The target is a Roadblock/LAMTOR2 domain-containing protein from Candidatus Poseidoniales.

Target sequence: MRANAYSPPTSPRNVIERLMRPLVSLDDVISLTVFEHDGFVIYQSENNSNHTAHQLGRWIELLSTVADTKNLTLVLENGHIILRKEKKFNVVLDLTRQANLGRARQTLEDCINELL

Starting antibody Fv, numbered sequentially along each chain: VH: QVQLVQSGAEVKKPGASVKVSCKASGYTSTNYVMHWVRQAPGQGLEWMGTINFGSGETNYAQKFQGRVSMTRDTSTSTVYMELSSLRYEDTAVYYCARADPEEPILYLGHLYGPMDYWGQGTLVTVSS VL: QSVLTQPASVSGSPGQSITISCTGTSSDDVDYNVVSWYQQHPGKAPKLMIYEVSLRPSGVSSRFSGSKSGNTASLTISGLQAEDEADYYCFSPAGGPNLVFGGGTKLTVL

Predicted starting complex, target first:
């Protein structure tokens, strides 16, 4: 049983970056964006992400209108997008066309489960 | 538990229509997609199409356009597949199968998913 | 003729590993990232074994695994057992509005 030790507080961005690193490190992943329900970006894995706050809001609206679930996968000509709606945040995961979807999804699930 | 129970076997003449039912039970959600799949004797599986139970939206395989109609009855949790202008080669076992509602996939404007639960199958025989 | 090509048959001995392939006819028309695999014993409805290339539903043995490389998805069965003798089908989008099954592979356990 580990001793009860305090660590200094870290920013929410730094916590998310650490927890999502296994996912972002996959070759299949183009980018990961974590954002609030209003489109405010908490974390982006790449500076060259093309997702604005407005575009992110539209993705979550799509999830709400076409699937009565917290998950939606888009199969597109140039790649795949996994949309995930959580209680306090949302995730957009951009994947290459050649991605192993199951590996990416399992890794995302594992990362989210660490947030509890 | 999740169950899909299909209507009984049918014998039909060429040119007739057949309507197969699939009643779903053991779920708490009505937002799901149902696949229809058939299998001729000694042959492989053939996808016929989907119906979204919540919206009623359908997506038919090109081969069956104009001959297939899928509908649902929300009050009885039942989906139907009707195939018209029957031919001898339509003799097959017809299955309904649920798309997993927890991991929906959007492809070309239609929702689907892997078929996690299957009905028992309905044999339709087209014979003179 | 399916746009997804599987070998007509494969065989193996108990305890061996075997792999069943599922290959598209055109890389531009088929997306194997959402491939699922179904097992069918004679006279029975198919059973989902693998979805989204490599995910396994609850209750499916870990002896079954899925992968992809390029235009080919693969189902691997390790520790082959007599009850694995069945027909196996891949299922995927086909580039157009159709979703498509592969032609099927009969697995014989010798």
């Amino acid at each position: 049983m580990r001793a009860n030790a305090y660590s200094p507080p870290t920013s929410p961005r730094n916590v998310i970056e650490r927890l999502m690193r296994p996912l972002v490190s996959l070759d299949d992943v183009i980018s990961l964006t974590v954002f609030e329900h209003d489109g405010f970006v908490i974390y982006q894995s790449e500076n060259n992400s093309n997702h604005t706050a407005h575009q992110l809001g539209r993705w979550i609206e799509l999830l709400s209108t076409v699937a009565d679930t917290k998950n939606l996968t888009l199969v597109l000509e140039n790649g795949h997008i996994i949309l995930r709606k959580e209680k306090k945040f949302n995730v957009v995961l951009d994947l290459t066309r050649q991605a192993n979807l199951g590996r990416a999804r399992q890794t995302l699930e594992d990362c989210i489960n660490e947030l509890l | 538990q999740v169950q899909l129970v299909q209507s009984g076997a049918e014998v039909k003449k060429p040119g007739a229509s057949v309507k197969v039912s699939c009643k779903a039970s053991g779920y708490t959600s009505t937002n799901y997609v149902m696949h229809w799949v058939r299998q001729a004797p000694g042959q492989g599986l053939e996808w016929m199409g989907t119906i979204n139970f919540g919206s009623g939206e359908t997506n038919y395989a090109q081969k069956f356009q104009g001959r297939v109609s899928m509908t649902r009855d929300t009050s009885t949790s039942t989906v139907y597949m009707e195939l018209s202008s029957l031919r001898y080669e339509d003799t097959a076992v017809y299955y309904c199968a649920r798309a997993d509602p927890e991991e929906p996939i959007l492809y070309l404007g239609h929702l689907y998913g892997p078929m996690d639960y299957w009905g028992q199958g309905t044999l339709v025989t087209v014979s003179s | 003729q399916s746009v997804l090509t599987q070998p007509a048959s494969v065989s193996g001995s108990p305890g061996q590993s075997i792999t069943i392939s599922c290959t598209g006819t055109s890389s531009d028309d088929v997306d194997y990232n959402v491939v699922s695999w179904y097992q069918q014993h004679p006279g029975k409805a198919p059973k989902l074994m693998i979805y989204e290339v490599s995910l396994r539903p609850s209750g499916v043995s870990s002896r079954f695994s899925g992968s992809k490389s390029g235009n080919t998805a693969s189902l691997t069965i390790s520790g082959l057992q007599a009850e694995d003798e069945a027909d196996y089908y891949c299922f995927s989008p086909a580039g157009g509005p159709n979703l498509v099954f592969g032609g099927g592979t009969k697995l014989t356990v010798l």

All structures and binding effects described here are computed predictions rather than measurements.

## Mutant 1: CDR-L2

Light-chain S54R+L55F makes predicted binding much weaker than that of the starting design, the first incumbent. Light-chain Ser54 hydrogen-bonds to target Asn100, and Leu55 rests against target Gly102 and Arg105. The mutant has no reliable modelled pose. Positive charge near an arginine-bearing helix and a rigid ring against its surface are both plausible liabilities.

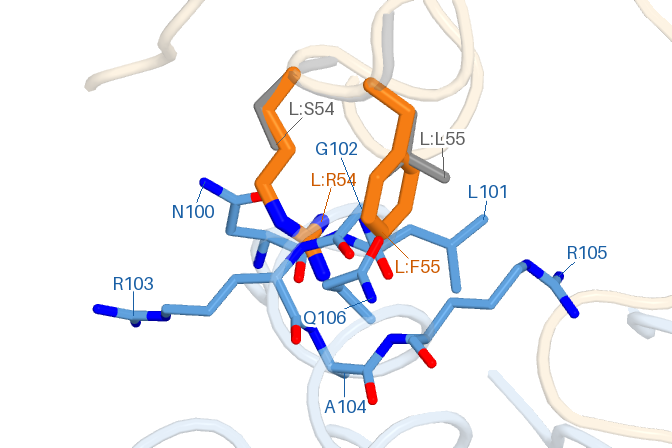
Light-chain S54R+L55F laid onto the incumbent's pose near target Asn100, Gly102 and Arg105, with old side chains gray, new ones orange and target residues blue. Dashes in these pictures mark polar contacts in a single prediction; the text goes by what most predictions agree on, which may be fewer bonds.

## Mutant 2: CDR-H3

Heavy-chain E102D+L106I is predicted to impair binding severely. Heavy-chain Glu102 only grazes target Thr69 and Asn71, but Leu106 pairs its backbone with target Thr73 and Val75 and lays its side chain against Leu74. The mutant's placement is uncertain. Isoleucine branches closer to the backbone and might disturb this strand pairing, although the two substitutions cannot be separated here.

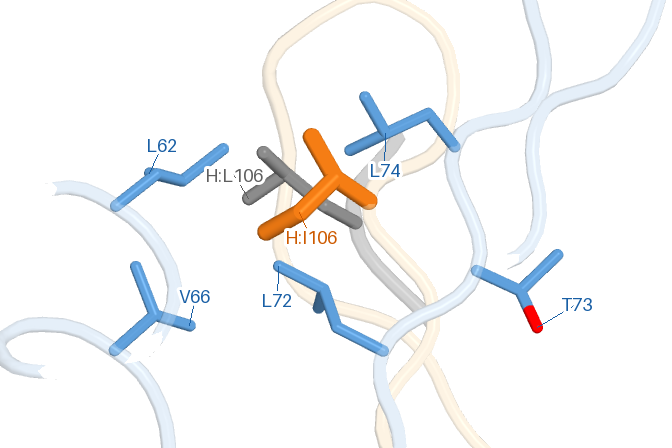
Heavy-chain L106I near target Leu72, Thr73 and Leu74.

## Mutant 3: CDR-H1 and CDR-H3

Heavy-chain N31R+Y107L gives a far poorer predicted binder. In the incumbent, heavy-chain Asn31 touches target Asp68 and Tyr107 covers target Val75. Arginine might seem a natural partner for the aspartate, yet no convincing complex emerges. Its length may be awkward here, or leucine may be an inadequate replacement for the broad tyrosine ring.

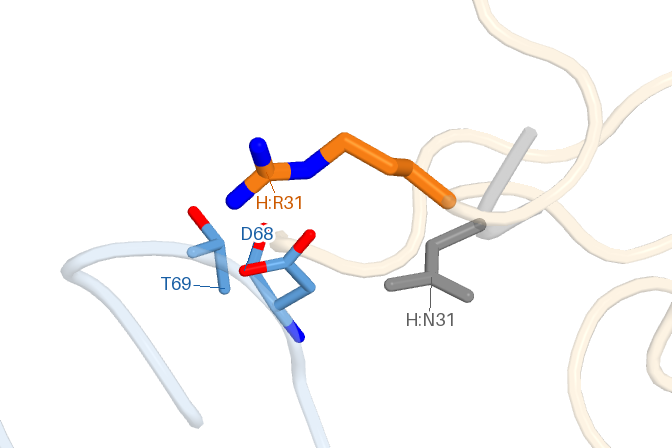
Heavy-chain N31R laid onto the incumbent's pose beside target Asp68 and Thr69.

## Mutant 4: CDR-H3

Heavy-chain L106S is predicted to be very harmful. Serine could in principle keep the backbone hydrogen bonds to target Thr73 and Val75, but it offers little nonpolar surface to Leu74, and the mutant finds no dependable binding position. This single substitution suggests that the side chain matters too, perhaps by shielding the paired backbones from water.

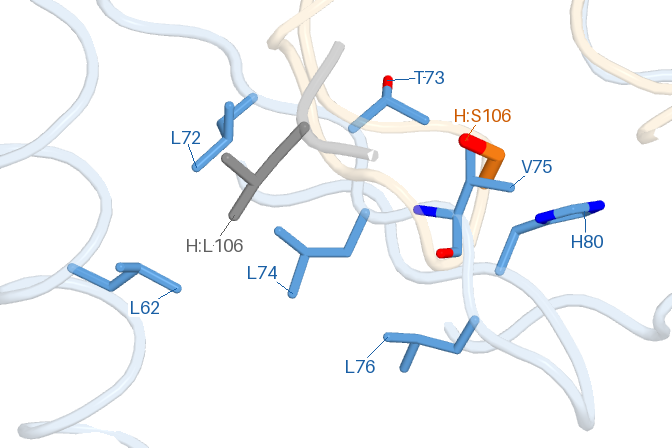
Heavy-chain L106S laid onto the incumbent's pose along target Thr73, Leu74 and Val75.

## Mutant 5: CDR-H1 and CDR-H3

With heavy-chain N31Y+L111F, predicted binding is much weaker. Heavy-chain Asn31 and Leu111 meet target Asp68 and Val66, around the end of a helix. Both substitutions bring aromatic bulk to this region, and the modelled complex becomes unreliable. Crowding is possible, but the pair does not show which ring, if either, is troublesome alone.

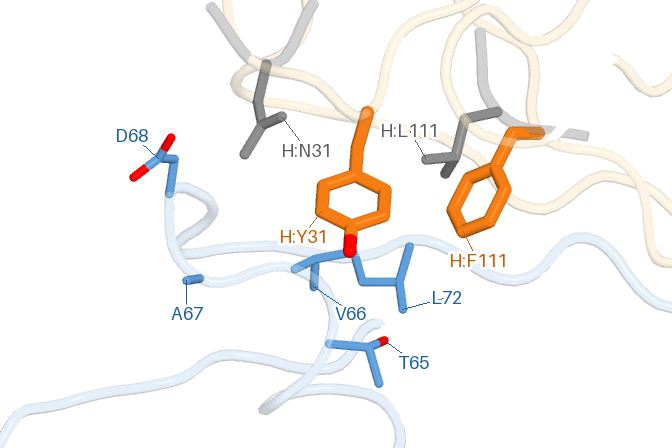
Heavy-chain N31Y+L111F near target Val66, Ala67 and Asp68.

## Mutant 6: CDR-H3

Heavy-chain E102F+L106I is predicted to be strongly harmful. Phenylalanine replaces the heavy-chain glutamate that skims polar target Thr69 and Asn71, while isoleucine again replaces the leucine next to target Leu74. No trustworthy pose results. Suspicion falls on L106I, shared with mutant 2, though an exposed hydrophobic ring could also be costly.

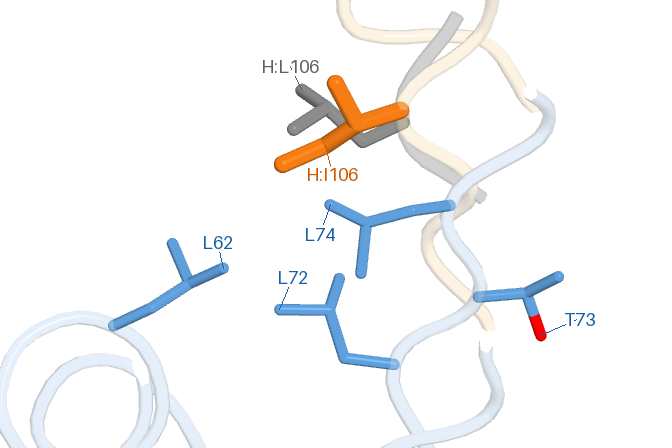
Heavy-chain L106I beside target Leu62, Leu72 and Leu74.

## Mutant 7: CDR-H3

Heavy-chain P104Y is predicted to improve binding, and the mutant becomes the incumbent. Heavy-chain Pro104 nestles among target Ala67, Thr69, Asn71 and Leu72, with a backbone hydrogen bond to Thr73. Tyrosine keeps that bond, contacts Val66 and Thr69, and adds a backbone bond to Asn71.

Nearby, the heavy-chain backbone gains hydrogen bonds from Pro101 to target Thr69 and from Glu102 to target Asn71. Proline lacks an amide hydrogen and restricts backbone shape, so replacing it probably lets the loop pair further along the target strand.

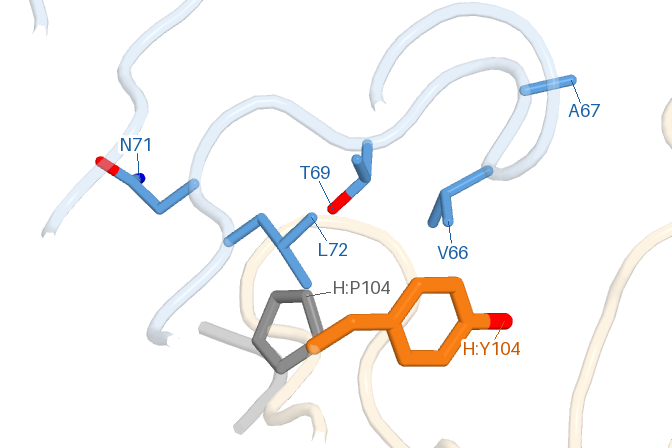
Heavy-chain P104Y among target Val66, Thr69, Asn71 and Leu72.

## Mutant 8: CDR-H3 and CDR-L2

Heavy-chain P101M + light-chain L55R yields a much poorer predicted binder than the new incumbent. Heavy-chain Pro101 bonds through its backbone to target Thr69, and light-chain Leu55 lies against target Gly102 and Arg105. The mutant cannot be placed with confidence. Methionine may loosen the loop, while the new arginine may be repelled by target Arg105.

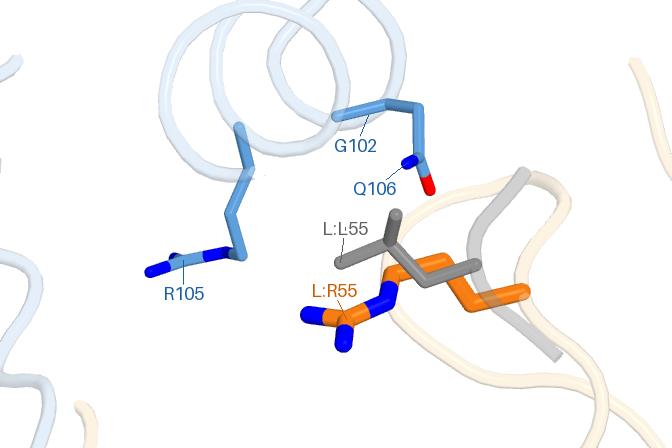
Light-chain L55R near target Gly102, Arg105 and Gln106.

## Mutant 9: CDR-H3

Heavy-chain E103D+I105D is predicted to impair binding greatly. Heavy-chain Glu103 forms a salt bridge with target Arg105, and Ile105 brushes target Leu72, Thr73 and Val75. The modelled arrangement is no longer credible. Aspartate at 103 may be too short for the bridge, and at 105 it puts a charge beside a largely nonpolar stretch of strand.

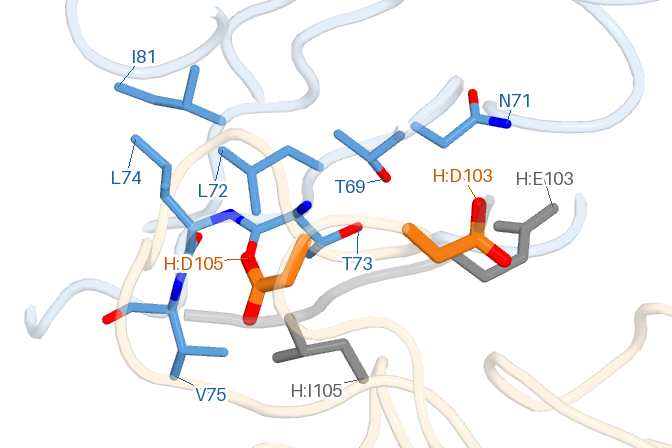
Heavy-chain E103D+I105D laid onto the incumbent's pose along target Asn71, Leu72, Thr73 and Val75.

## Mutant 10: CDR-L2

Light-chain L55N alone makes predicted binding far weaker, leaving no well-defined complex. Asparagine is close to leucine in size but polar. The likely inference is that target Gly102 and the aliphatic stem of Arg105 favor a nonpolar neighbor, even though the arginine's tip is charged.

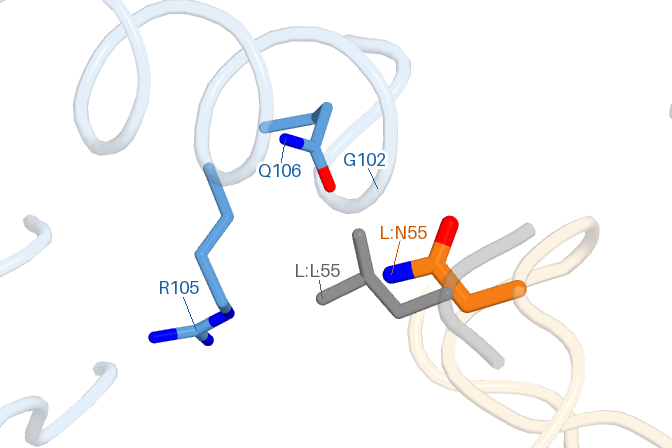
Light-chain L55N facing target Gly102, Arg105 and Gln106.

## Mutant 11: CDR-H1 and CDR-H3

Heavy-chain S29T+P101D is predicted to be very harmful. Heavy-chain Ser29 has only marginal contact with target Asp68, whereas Pro101 supplies the backbone bond to target Thr69. The mutant's docking is uncertain. As in mutant 8, losing the proline may relax a useful loop shape, but a contribution from the threonine cannot be excluded.

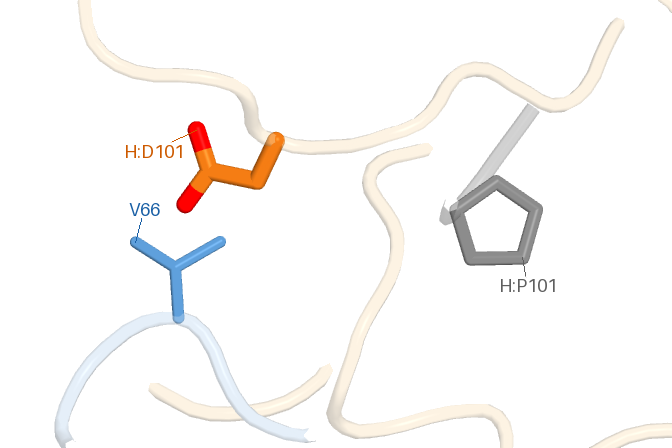
Heavy-chain P101D laid onto the incumbent's pose near target Val66.

## Mutant 12: CDR-H3

Heavy-chain E102D makes predicted binding much stronger and is carried forward in the incumbent. Aspartate preserves the glutamate's backbone hydrogen bonds to target Asn71 and adds contact with Lys70. The shorter acid may sit more neatly against this lysine, although no salt bridge is seen.

Light-chain Asp31 meanwhile loses its packing against target His80, and light-chain Lys68 its bond to target Gln98, so the contacts only partly explain the large gain. The same substitution in mutant 2 came with L106I and without Tyr104, and either difference could matter.

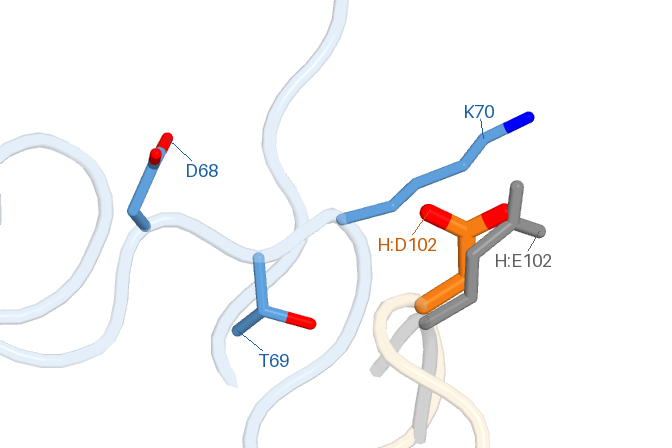
Heavy-chain E102D beside target Asp68, Thr69 and Lys70.

## Mutant 13: CDR-H3 and CDR-L2

Heavy-chain L111F + light-chain E52I is predicted to be helpful, and both substitutions enter the incumbent. Heavy-chain Leu111 by now touches only target Ala67, whereas phenylalanine spans Val66, Ala67 and Leu72. Light-chain Ile52 retains contact with target Leu101 but gives up the glutamate's hydrogen bonds to Thr73 and Gly102 and its salt bridge with Arg105. Light-chain Val53 takes over contact with target Gly102 from Leu55.

Added nonpolar burial may outweigh the lost polar bonds, though neither substitution can be credited alone. The result in mutant 5 may therefore reflect N31Y or the earlier CDR-H3 sequence.

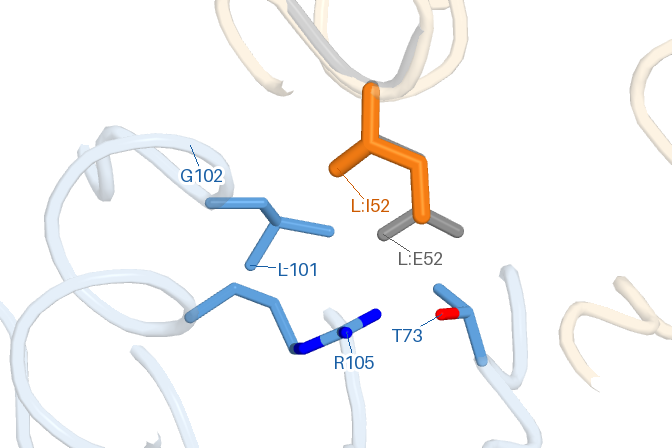
Light-chain E52I near target Thr73, Leu101, Gly102 and Arg105.

## Mutant 14: CDR-H3 and CDR-L2

Heavy-chain L106I + light-chain L55I gives a far poorer predicted binder. Heavy-chain Ile106 keeps the backbone bonds to target Thr73 and Val75 and reaches Leu74, which the incumbent's leucine no longer does. Light-chain Ile55 adds target Gly102 and Gln106 to its Arg105 contact.

However, heavy-chain Phe111 leaves target Val66 and Ala67, and heavy-chain Asn31 loses its bond to the Ala67 backbone, while heavy-chain Leu108 engages target Val75 and Leu76. The loop appears to gain along the strand at the expense of its hold on the helix end.

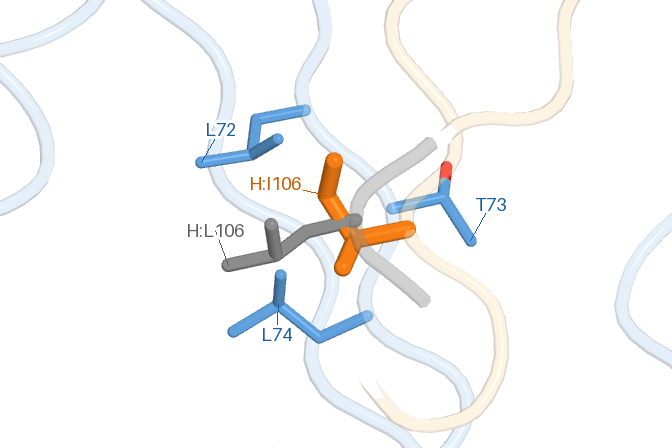
Heavy-chain L106I against target Leu72, Thr73 and Leu74.

## Mutant 15: CDR-H3

Heavy-chain P101D+Y104P is predicted to impair binding sharply. Heavy-chain Asp101 makes no lasting target contact, forfeiting the bond to Thr69. The restored Pro104 touches target Leu72 and still pairs with Thr73, but both it and heavy-chain Asp102 lose their bonds to target Asn71. New contacts from heavy-chain Leu108 to target Val75 and Leu76 do not compensate. This supports the reading of mutant 7, that pairing at Asn71 is valuable.

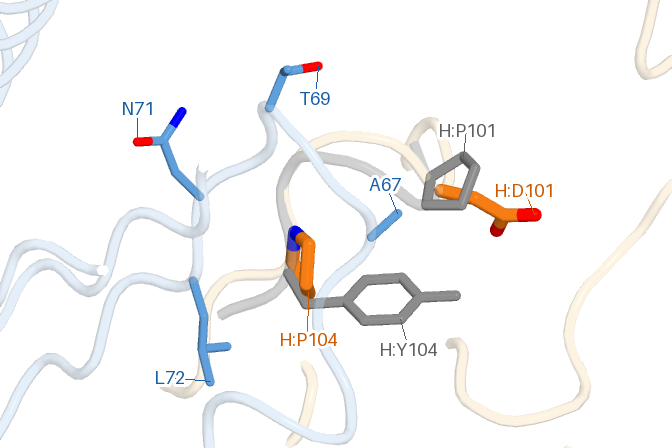
Heavy-chain P101D+Y104P near target Thr69, Asn71 and Leu72.

## Mutant 16: CDR-L1 and CDR-L2

Light-chain N33P+I52V is predicted to be harmless but brings no clear gain, so the incumbent stays. Light-chain Asn33 touches target His80 and Leu101 and hydrogen-bonds to the backbone of Ala99 and Leu101. Proline gives up those bonds and leans on Val75 and His80. Light-chain Val52 keeps target Leu101 and adds Arg105, while light-chain Asp31 loses its bond to target His80. New packing may roughly offset the missing hydrogen bonds.

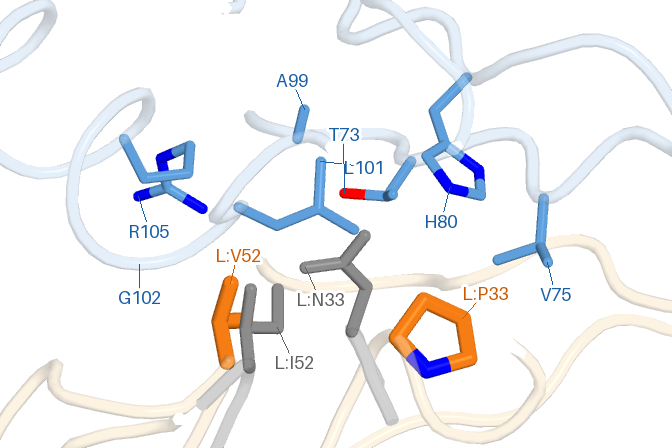
Light-chain N33P+I52V near target Val75, His80, Leu101 and Arg105.

## What the predictions favor

The best design is mutant 13, a much better predicted binder than the start, with a confidently modelled interface. It carries heavy-chain E102D+P104Y+L111F and light-chain E52I.

Final sequence: VH: QVQLVQSGAEVKKPGASVKVSCKASGYTSTNYVMHWVRQAPGQGLEWMGTINFGSGETNYAQKFQGRVSMTRDTSTSTVYMELSSLRYEDTAVYYCARADPDEYILYLGHFYGPMDYWGQGTLVTVSS VL: QSVLTQPASVSGSPGQSITISCTGTSSDDVDYNVVSWYQQHPGKAPKLMIYIVSLRPSGVSSRFSGSKSGNTASLTISGLQAEDEADYYCFSPAGGPNLVFGGGTKLTVL

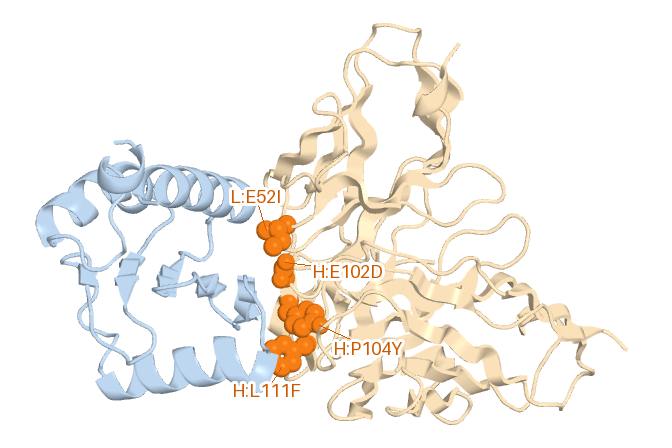
The whole final complex, with the target pale blue, the binder pale orange and side chains that differ from the start as orange spheres.

The predictions favor a CDR-H3 that pairs its backbone with target Asn71, Thr73 and Val75. On the heavy chain, this goes with proline at 101, a short acid at 102 beside target Lys70, tyrosine in place of proline at 104, and leucine at 106. Heavy-chain Glu103 bridges to target Arg105, Tyr107 covers target Val75, and Phe111 fits against target Val66, Ala67 and Leu72, with the small polar Asn31 bonding to the helix end. The evidence for positions 31, 101, 103, 107 and 111 comes only from paired substitutions.

On the light chain, the predictions favor leucine at 55 against target Arg105 and accept a branched nonpolar residue at 52 against target Leu101. Light-chain Asn33, near target His80, appears replaceable, at least by proline alongside I52V.

The clearest things to avoid are serine at heavy-chain 106 and asparagine at light-chain 55, each predicted to be very harmful alone. Isoleucine at heavy-chain 106, bulky residues at heavy-chain 31 and arginine in CDR-L2 are also suspect, though never tested singly. Extra contacts along the strand are not favored when they come at the cost of those around target Ala67 and Asn71.